User: The target is a bacterial carboxymuconolactone decarboxylase-like domain-containing protein.

Target sequence: MTTRTDVQRPVTVGEPTPILERITIMLKARMKNLVMLMPEIIQPIHALLGAAKKSGVPARTLELVHLRVSQINGCGFCVDVGARDLKKAGETDERMFAVAAWRETPYFTDAERAALALAEAATRLSDRADPVPDDVWEEAARHYDERALAGLILHIALVNCFNRFNVTTRQIAGSMKLEARADGR

Starting minibinder sequence: SNNVAPSDVRWMLPILNQGFADFVEDVASGEKSREALIIQGKRALAVARYVLKPAKLTGDPEFDKDIPSVQRMIAVISKFLRDNGQKVSDD

Predicted complex (target, then binder):
Amino acid sequence: MTTRTDVQRPVTVGEPTPILERITIMLKARMKNLVMLMPEIIQPIHALLGAAKKSGVPARTLELVHLRVSQINGCGFCVDVGARDLKKAGETDERMFAVAAWRETPYFTDAERAALALAEAATRLSDRADPVPDDVWEEAARHYDERALAGLILHIALVNCFNRFNVTTRQIAGSMKLEARADGR
Amino acid sequence: SNNVAPSDVRWMLPILNQGFADFVEDVASGEKSREALIIQGKRALAVARYVLKPAKLTGDPEFDKDIPSVQRMIAVISKFLRDNGQKVSDD
């Protein structure tokens, strides 16, 4: 009799537990969210986010940058929040799905592409010795004045900060339905 | 008011929901000291109050639906704190 093919490892030795229960157990945060433990960080964070929003960078661009940076850093919580916020702002499926591969799609303006390129380079600081090369910088400077560039850089840094908070502690994105059922209390 | 829009606090909603659930569970379990629960409750209250800073109905139907739930969380946490000798403002 064939095993259920949707069970990727139906014959994995030592795994009598259903895959659903194993997934739920694996989806647990290491600790409470930093915001719940240190609510005093909320006001300063909000003030910094506000400064970036007033810099002249379009809000949509900041939201696209949030999503892209969070994808690079693997922050599921941040990706889920960012994608939902873009959807509520009326962002198209095509642009949302393509932001991870924006270079090979026609869906983004030159200014958006410049911001995404800067955001990727500034996130990947450890990847190479000159992590934000002149061509990336000069293209961003063609589209954003000095105050807007400062705001864009601030926003990139803040998103990276939130990604570090959430990834380090394994904060879980979205619906907790599986976790709640496994929690069975 | 202080320029907090619904979009500024929406990311906090799932965090607050989990934090409140944790608080209720921790109170019920009796595993933590009263002092630890008071500290936890004060922190949860601060988060919940910040989420309500957009104030009144905002015209964002998704956010406006959450307002009564967050208000109930504040009421539950505030009652716990007052029952344990803490002064809790009406804010």

All structures, and every verdict on whether a change helps, harms or maintains binding, are computed rather than measured.

The first step is R10Y/M12V. Binder R10 lies against the like-charged target K88, and binder M12 touches target I42. What happens?

Reply: The pair ranks lower, so the starting design remains the baseline. Y10 hydrogen-bonds to target K88 and V12 still touches I42, but target H46 loses its hydrogen bond with binder D8 and its contact with binder V4. These losses may outweigh the relief of charge repulsion, though neither replacement can be singled out.

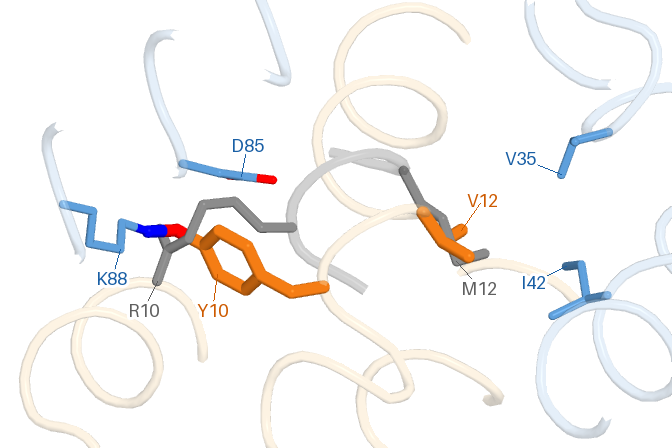
R10Y/M12V, with old side chains in gray, new ones in orange, and target V35, I42, D85 and K88 in blue. Only one of the repeated predictions is pictured each time, with dashes for its possible hydrogen bonds; the discussion ignores those that don't recur across predictions.

User: Binder P14, in the first helix, rests against target F77. How does P14I fare?

Reply: It is predicted to stabilize the complex and joins the baseline. I14 keeps the F77 contact, while binder S7 gains a hydrogen bond to target K53. Isoleucine probably offers the aromatic ring more nonpolar surface, and it restores the backbone NH that proline lacks.

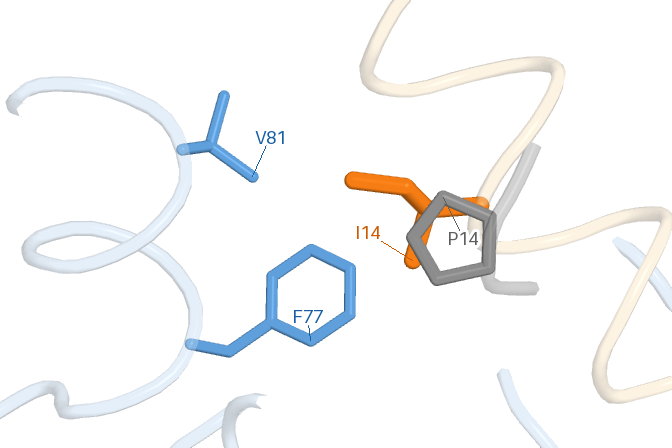
P14I beside target F77 and V81.

User: In this baseline, binder W11 sits against target I42, I45 and L49. What about W11L?

Reply: It is a far poorer predicted binder and is dropped. The binder shifts position, and L11 meets target F77 and V81 instead. Leucine is hydrophobic too, but seems too small to span the patch covered by the indole ring.

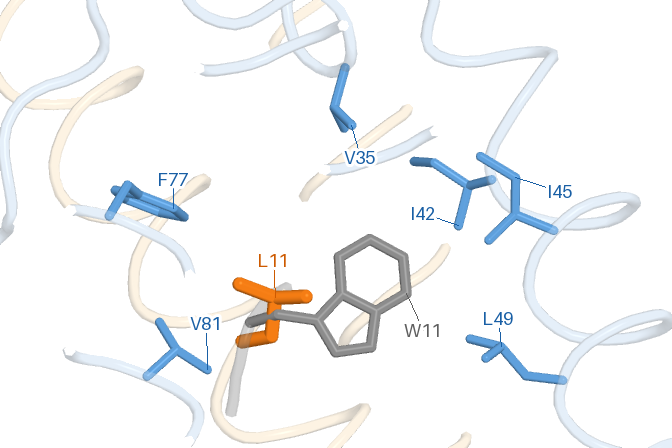
W11L among target V35, I42, I45, L49, F77 and V81.

User: Next is P6D/A36E. Binder P6 touches target K88, while A36, in the binder's second helix, has no lasting target partner.

Reply: The ranking is about the same, and the baseline stays. Neither new acid engages the target consistently, which may be why the added charge makes little difference.

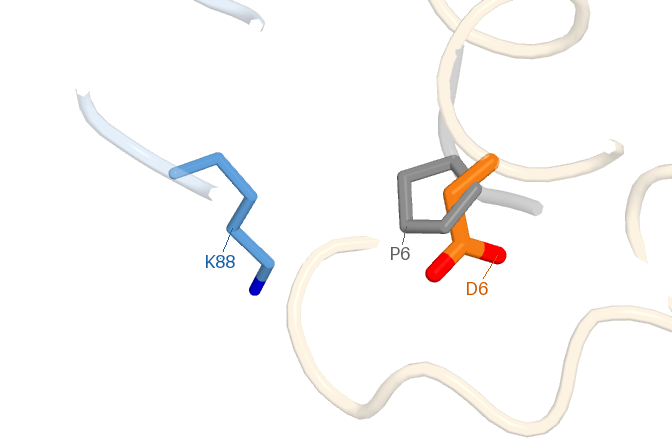
P6D near target K88.

User: What does A21I do? This first-helix alanine makes no regular contact with the target.

Reply: It is computed to be roughly neutral and is not kept. I21 reaches target E179, but a nonpolar side chain presumably gains little from leaning on a charged one.

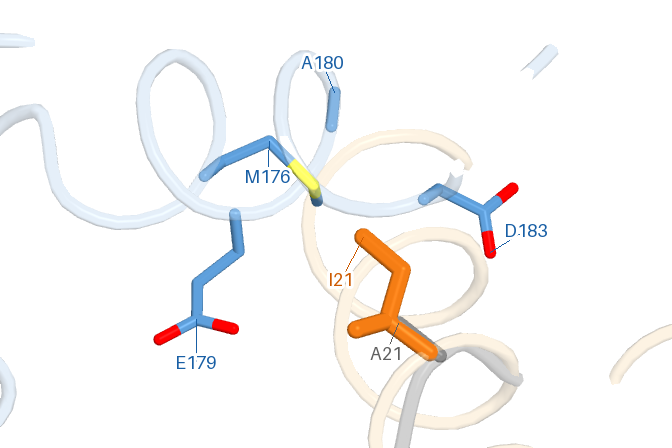
A21I with target M176, E179, A180 and D183.

User: And Q40E/D66S? Binder Q40, in the second helix, only grazes target K32, and D66, in the third, has no persistent target contact.

Reply: The pair ranks about level with the baseline, which is retained. E40 and binder D22 both form salt bridges with target K32, while S66 stays unengaged. An exposed salt bridge may barely repay the cost of shedding water, or the two replacements may offset each other.

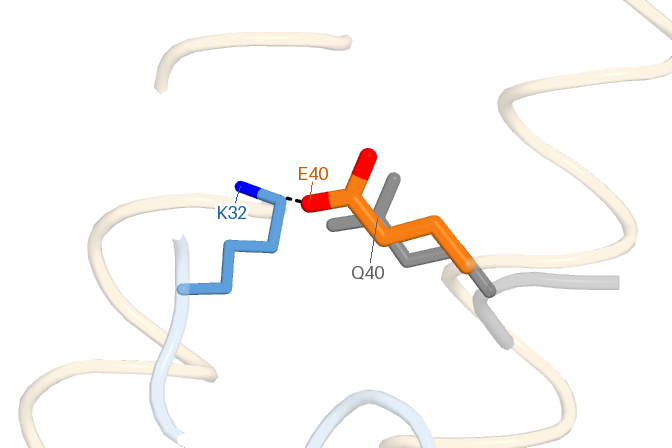
Q40E next to target K32.

User: Binder R43, in the second helix, hydrogen-bonds to the backbone of target L37 and lies along L37 and P39. What follows from R43E?

Reply: It is predicted to destabilize the complex greatly, so R43 stays. E43 still touches L37 and forms a salt bridge with target K32, but the backbone hydrogen bond and P39 contact vanish, as does binder D26's bridge to that lysine. Glutamate cannot donate a hydrogen bond to a backbone carbonyl, a likely reason it cannot stand in for arginine.

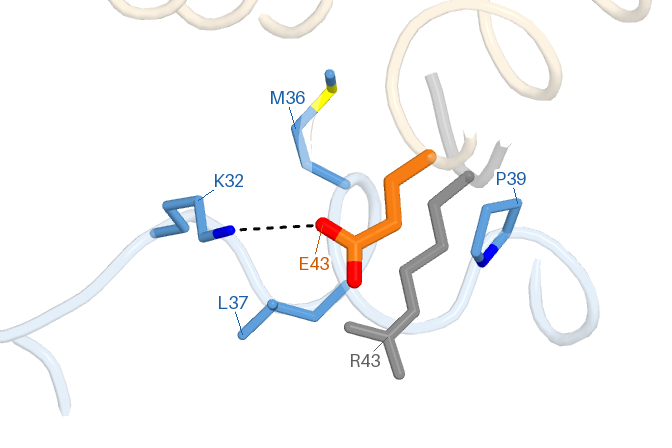
R43E with target K32, M36, L37 and P39.

User: One turn along, binder V47 nestles against target V35, M36 and P39. How does V47A compare?

Reply: It ranks far lower and is discarded. Of those partners, A47 keeps only M36. Removing valine's methyl groups probably leaves a gap over this hydrophobic surface.

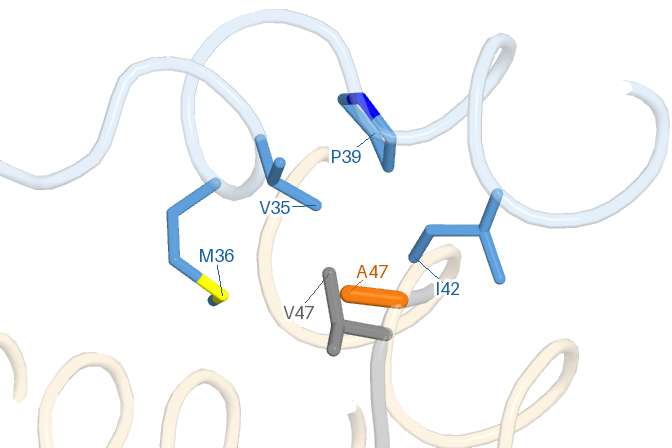
V47A with target V35, M36, P39 and I42.

User: In the first helix, binder Q18 lightly brushes target F77 and I172. What is the effect of Q18L?

Reply: It is computed to be strongly unfavorable, and the baseline holds. L18 touches target S175, and binder R10 trades its packing against target R84 and D85 for K88. These contacts do not readily explain so large a drop.

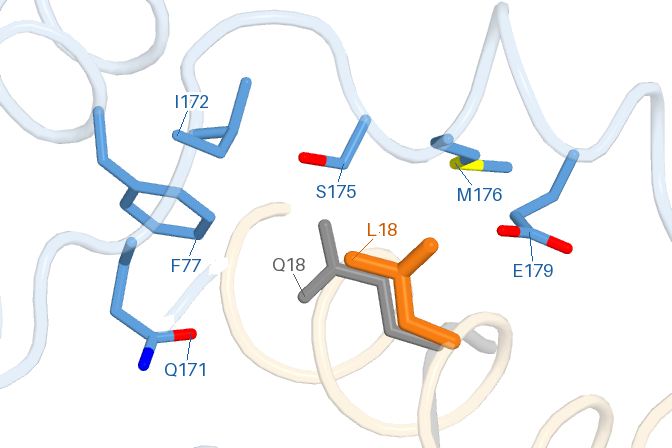
Q18L with target residues including F77, I172 and S175.

User: Consider I15V/R43E. Binder I15 contacts target N33, V35, M36 and F77, and R43 has its hydrogen bond to the target L37 backbone.

Reply: The result is a much poorer predicted binder, and neither replacement is kept. V15 no longer reaches F77, and E43 again swaps the backbone bond for a salt bridge with target K32. Since R43E alone already ranks far lower, the effect of I15V remains unknown.

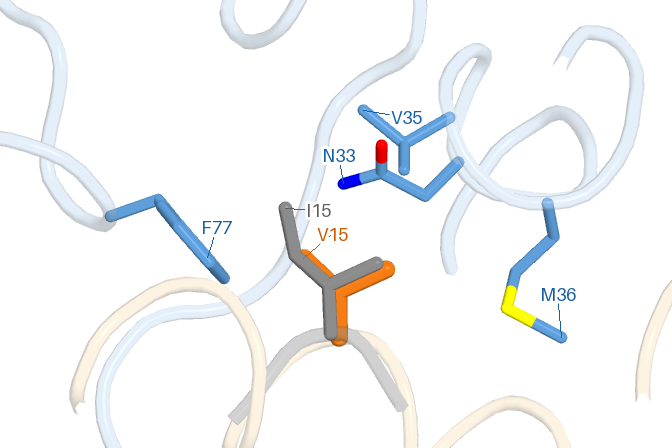
I15V with target N33, V35, M36 and F77.

User: What about R10K/D26M? In the baseline, binder R10 lies against target R84 and D85, forming a salt bridge with the latter, and binder D26 pairs with target K32.

Reply: Together they are predicted to destabilize the complex, so both are set aside. K10 preserves the D85 bridge without arginine's packing, and M26 touches target K32 but cannot pair with its charge. Either loss could be responsible.

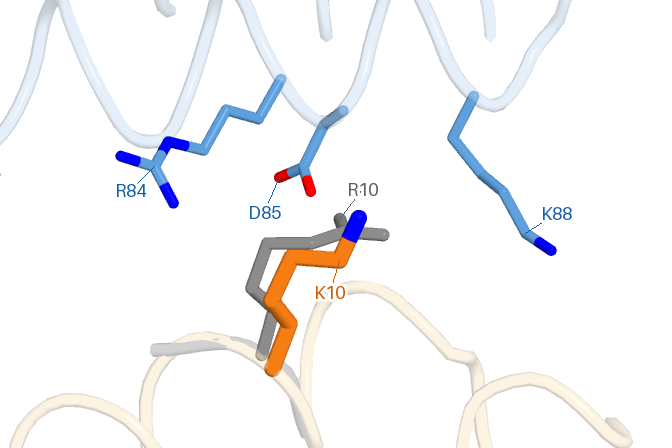
R10K near target R84, D85 and K88.

User: The next step is R10Y/W11I, changing the binder arginine at target R84 and D85 and the tryptophan on target I42, I45 and L49.

Reply: This ranks far lower, leaving the baseline in place. The binder settles differently, with Y10 against target R84, no longer bridging to D85, and I11 against target V81. The resemblance to W11L suggests that losing tryptophan matters, although R10Y may contribute.

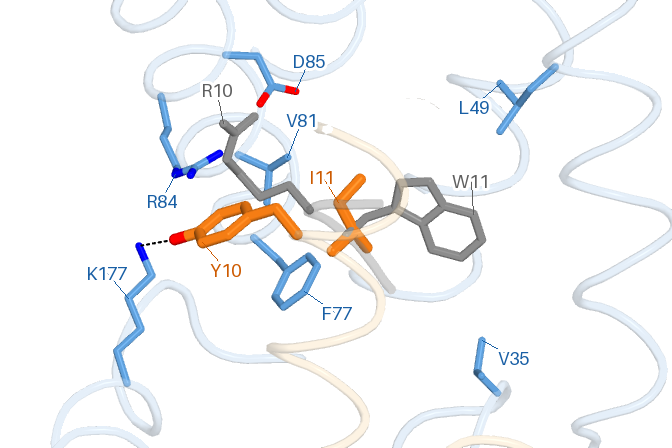
R10Y/W11I with target residues including L49, V81, R84 and D85.

User: How does Q40I/E62D do? Binder Q40 skims target K32, and E62, in a binder loop, forms a salt bridge with target K88.

Reply: Predicted binding is essentially unchanged, and the pair is not adopted. I40 remains at the fringe of target K32, and D62 keeps the bridge to K88. The shorter acid apparently does the same job.

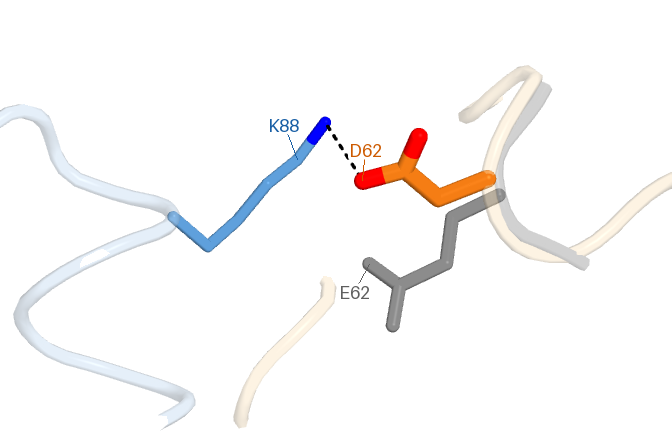
E62D beside target K88.

User: And Q40E/P54A? Binder Q40 has only that glancing contact with target K32, while P54, in the second helix, touches target H46.

Reply: The pair is computed to be favorable and enters the baseline alongside P14I. E40 forms a salt bridge with target K32. A54 has no lasting target contact, but binder V4 and D8 now touch target H46, and binder A5 meets target K53. Because Q40E/D66S is neutral, the bridge may not suffice, and removing proline may let the helix and its neighbors settle better. Neither replacement appears alone, so the credit belongs to the pair.

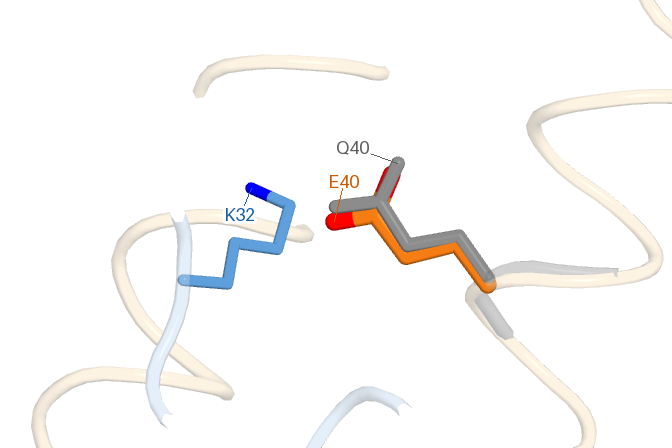
Q40E with target K32.

User: Binder D8 now touches target H46 and forms a salt bridge with target K53. What does D8M do?

Reply: It ranks lower, so D8 stays. M8 keeps the H46 contact but loses the bridge, and binder W11 leaves target I42 while gaining contacts with target H66, V81 and D85. The charge pair probably helps position the start of the first helix.

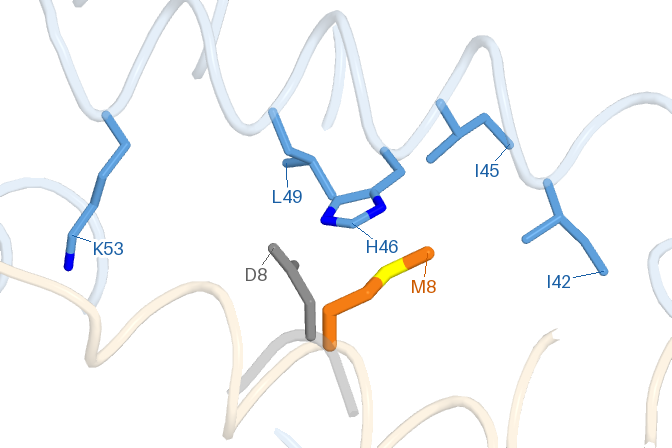
D8M with target I42, I45, H46, L49 and K53.

User: Which design comes out best overall?

Reply: The one carrying P14I/Q40E/P54A. It is a far better predicted binder than the start, and its interface is modelled with confidence.

Final sequence: SNNVAPSDVRWMLIILNQGFADFVEDVASGEKSREALIIEGKRALAVARYVLKAAKLTGDPEFDKDIPSVQRMIAVISKFLRDNGQKVSDD

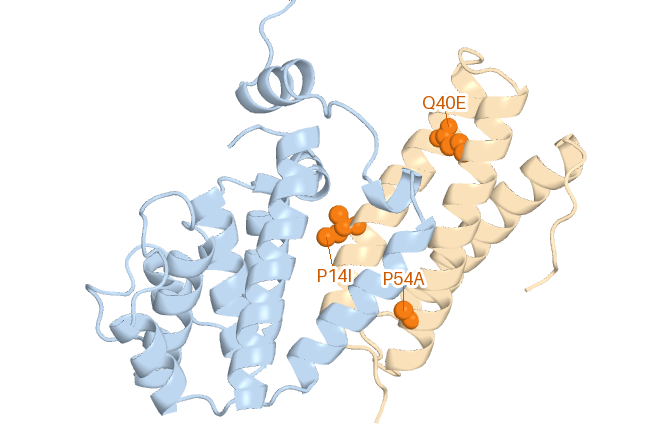
The whole final complex, with the target in pale blue, the binder in pale orange and the side chains that differ from the start as orange spheres.

User: What does this target want from a binder?

Reply: The predictions favor a well-filled hydrophobic center presented by two helices. That means a large aromatic at binder position 11 over target I42, I45 and L49, valine's bulk at 47 against target V35, M36 and P39, and isoleucine rather than proline at 14 beside target F77. Binder M12, I15 and Y50 also line this surface, though no step isolates their contributions.

Around that center, they favor matched polar groups: binder R43 donating a hydrogen bond to the target L37 backbone, and an acid at binder position 8 facing target K53. They also support keeping binder Q18, for unclear reasons. Evidence from paired replacements supports retaining binder R10 near target D85 and binder D26 near target K32, and combining E40 with A54. Either acid seems acceptable at binder position 62, opposite target K88.

The changes to avoid are shrinking binder W11 or V47, reversing the charge of R43, and making D8 or Q18 nonpolar. An added peripheral contact, such as that of binder I21, need not improve predicted binding.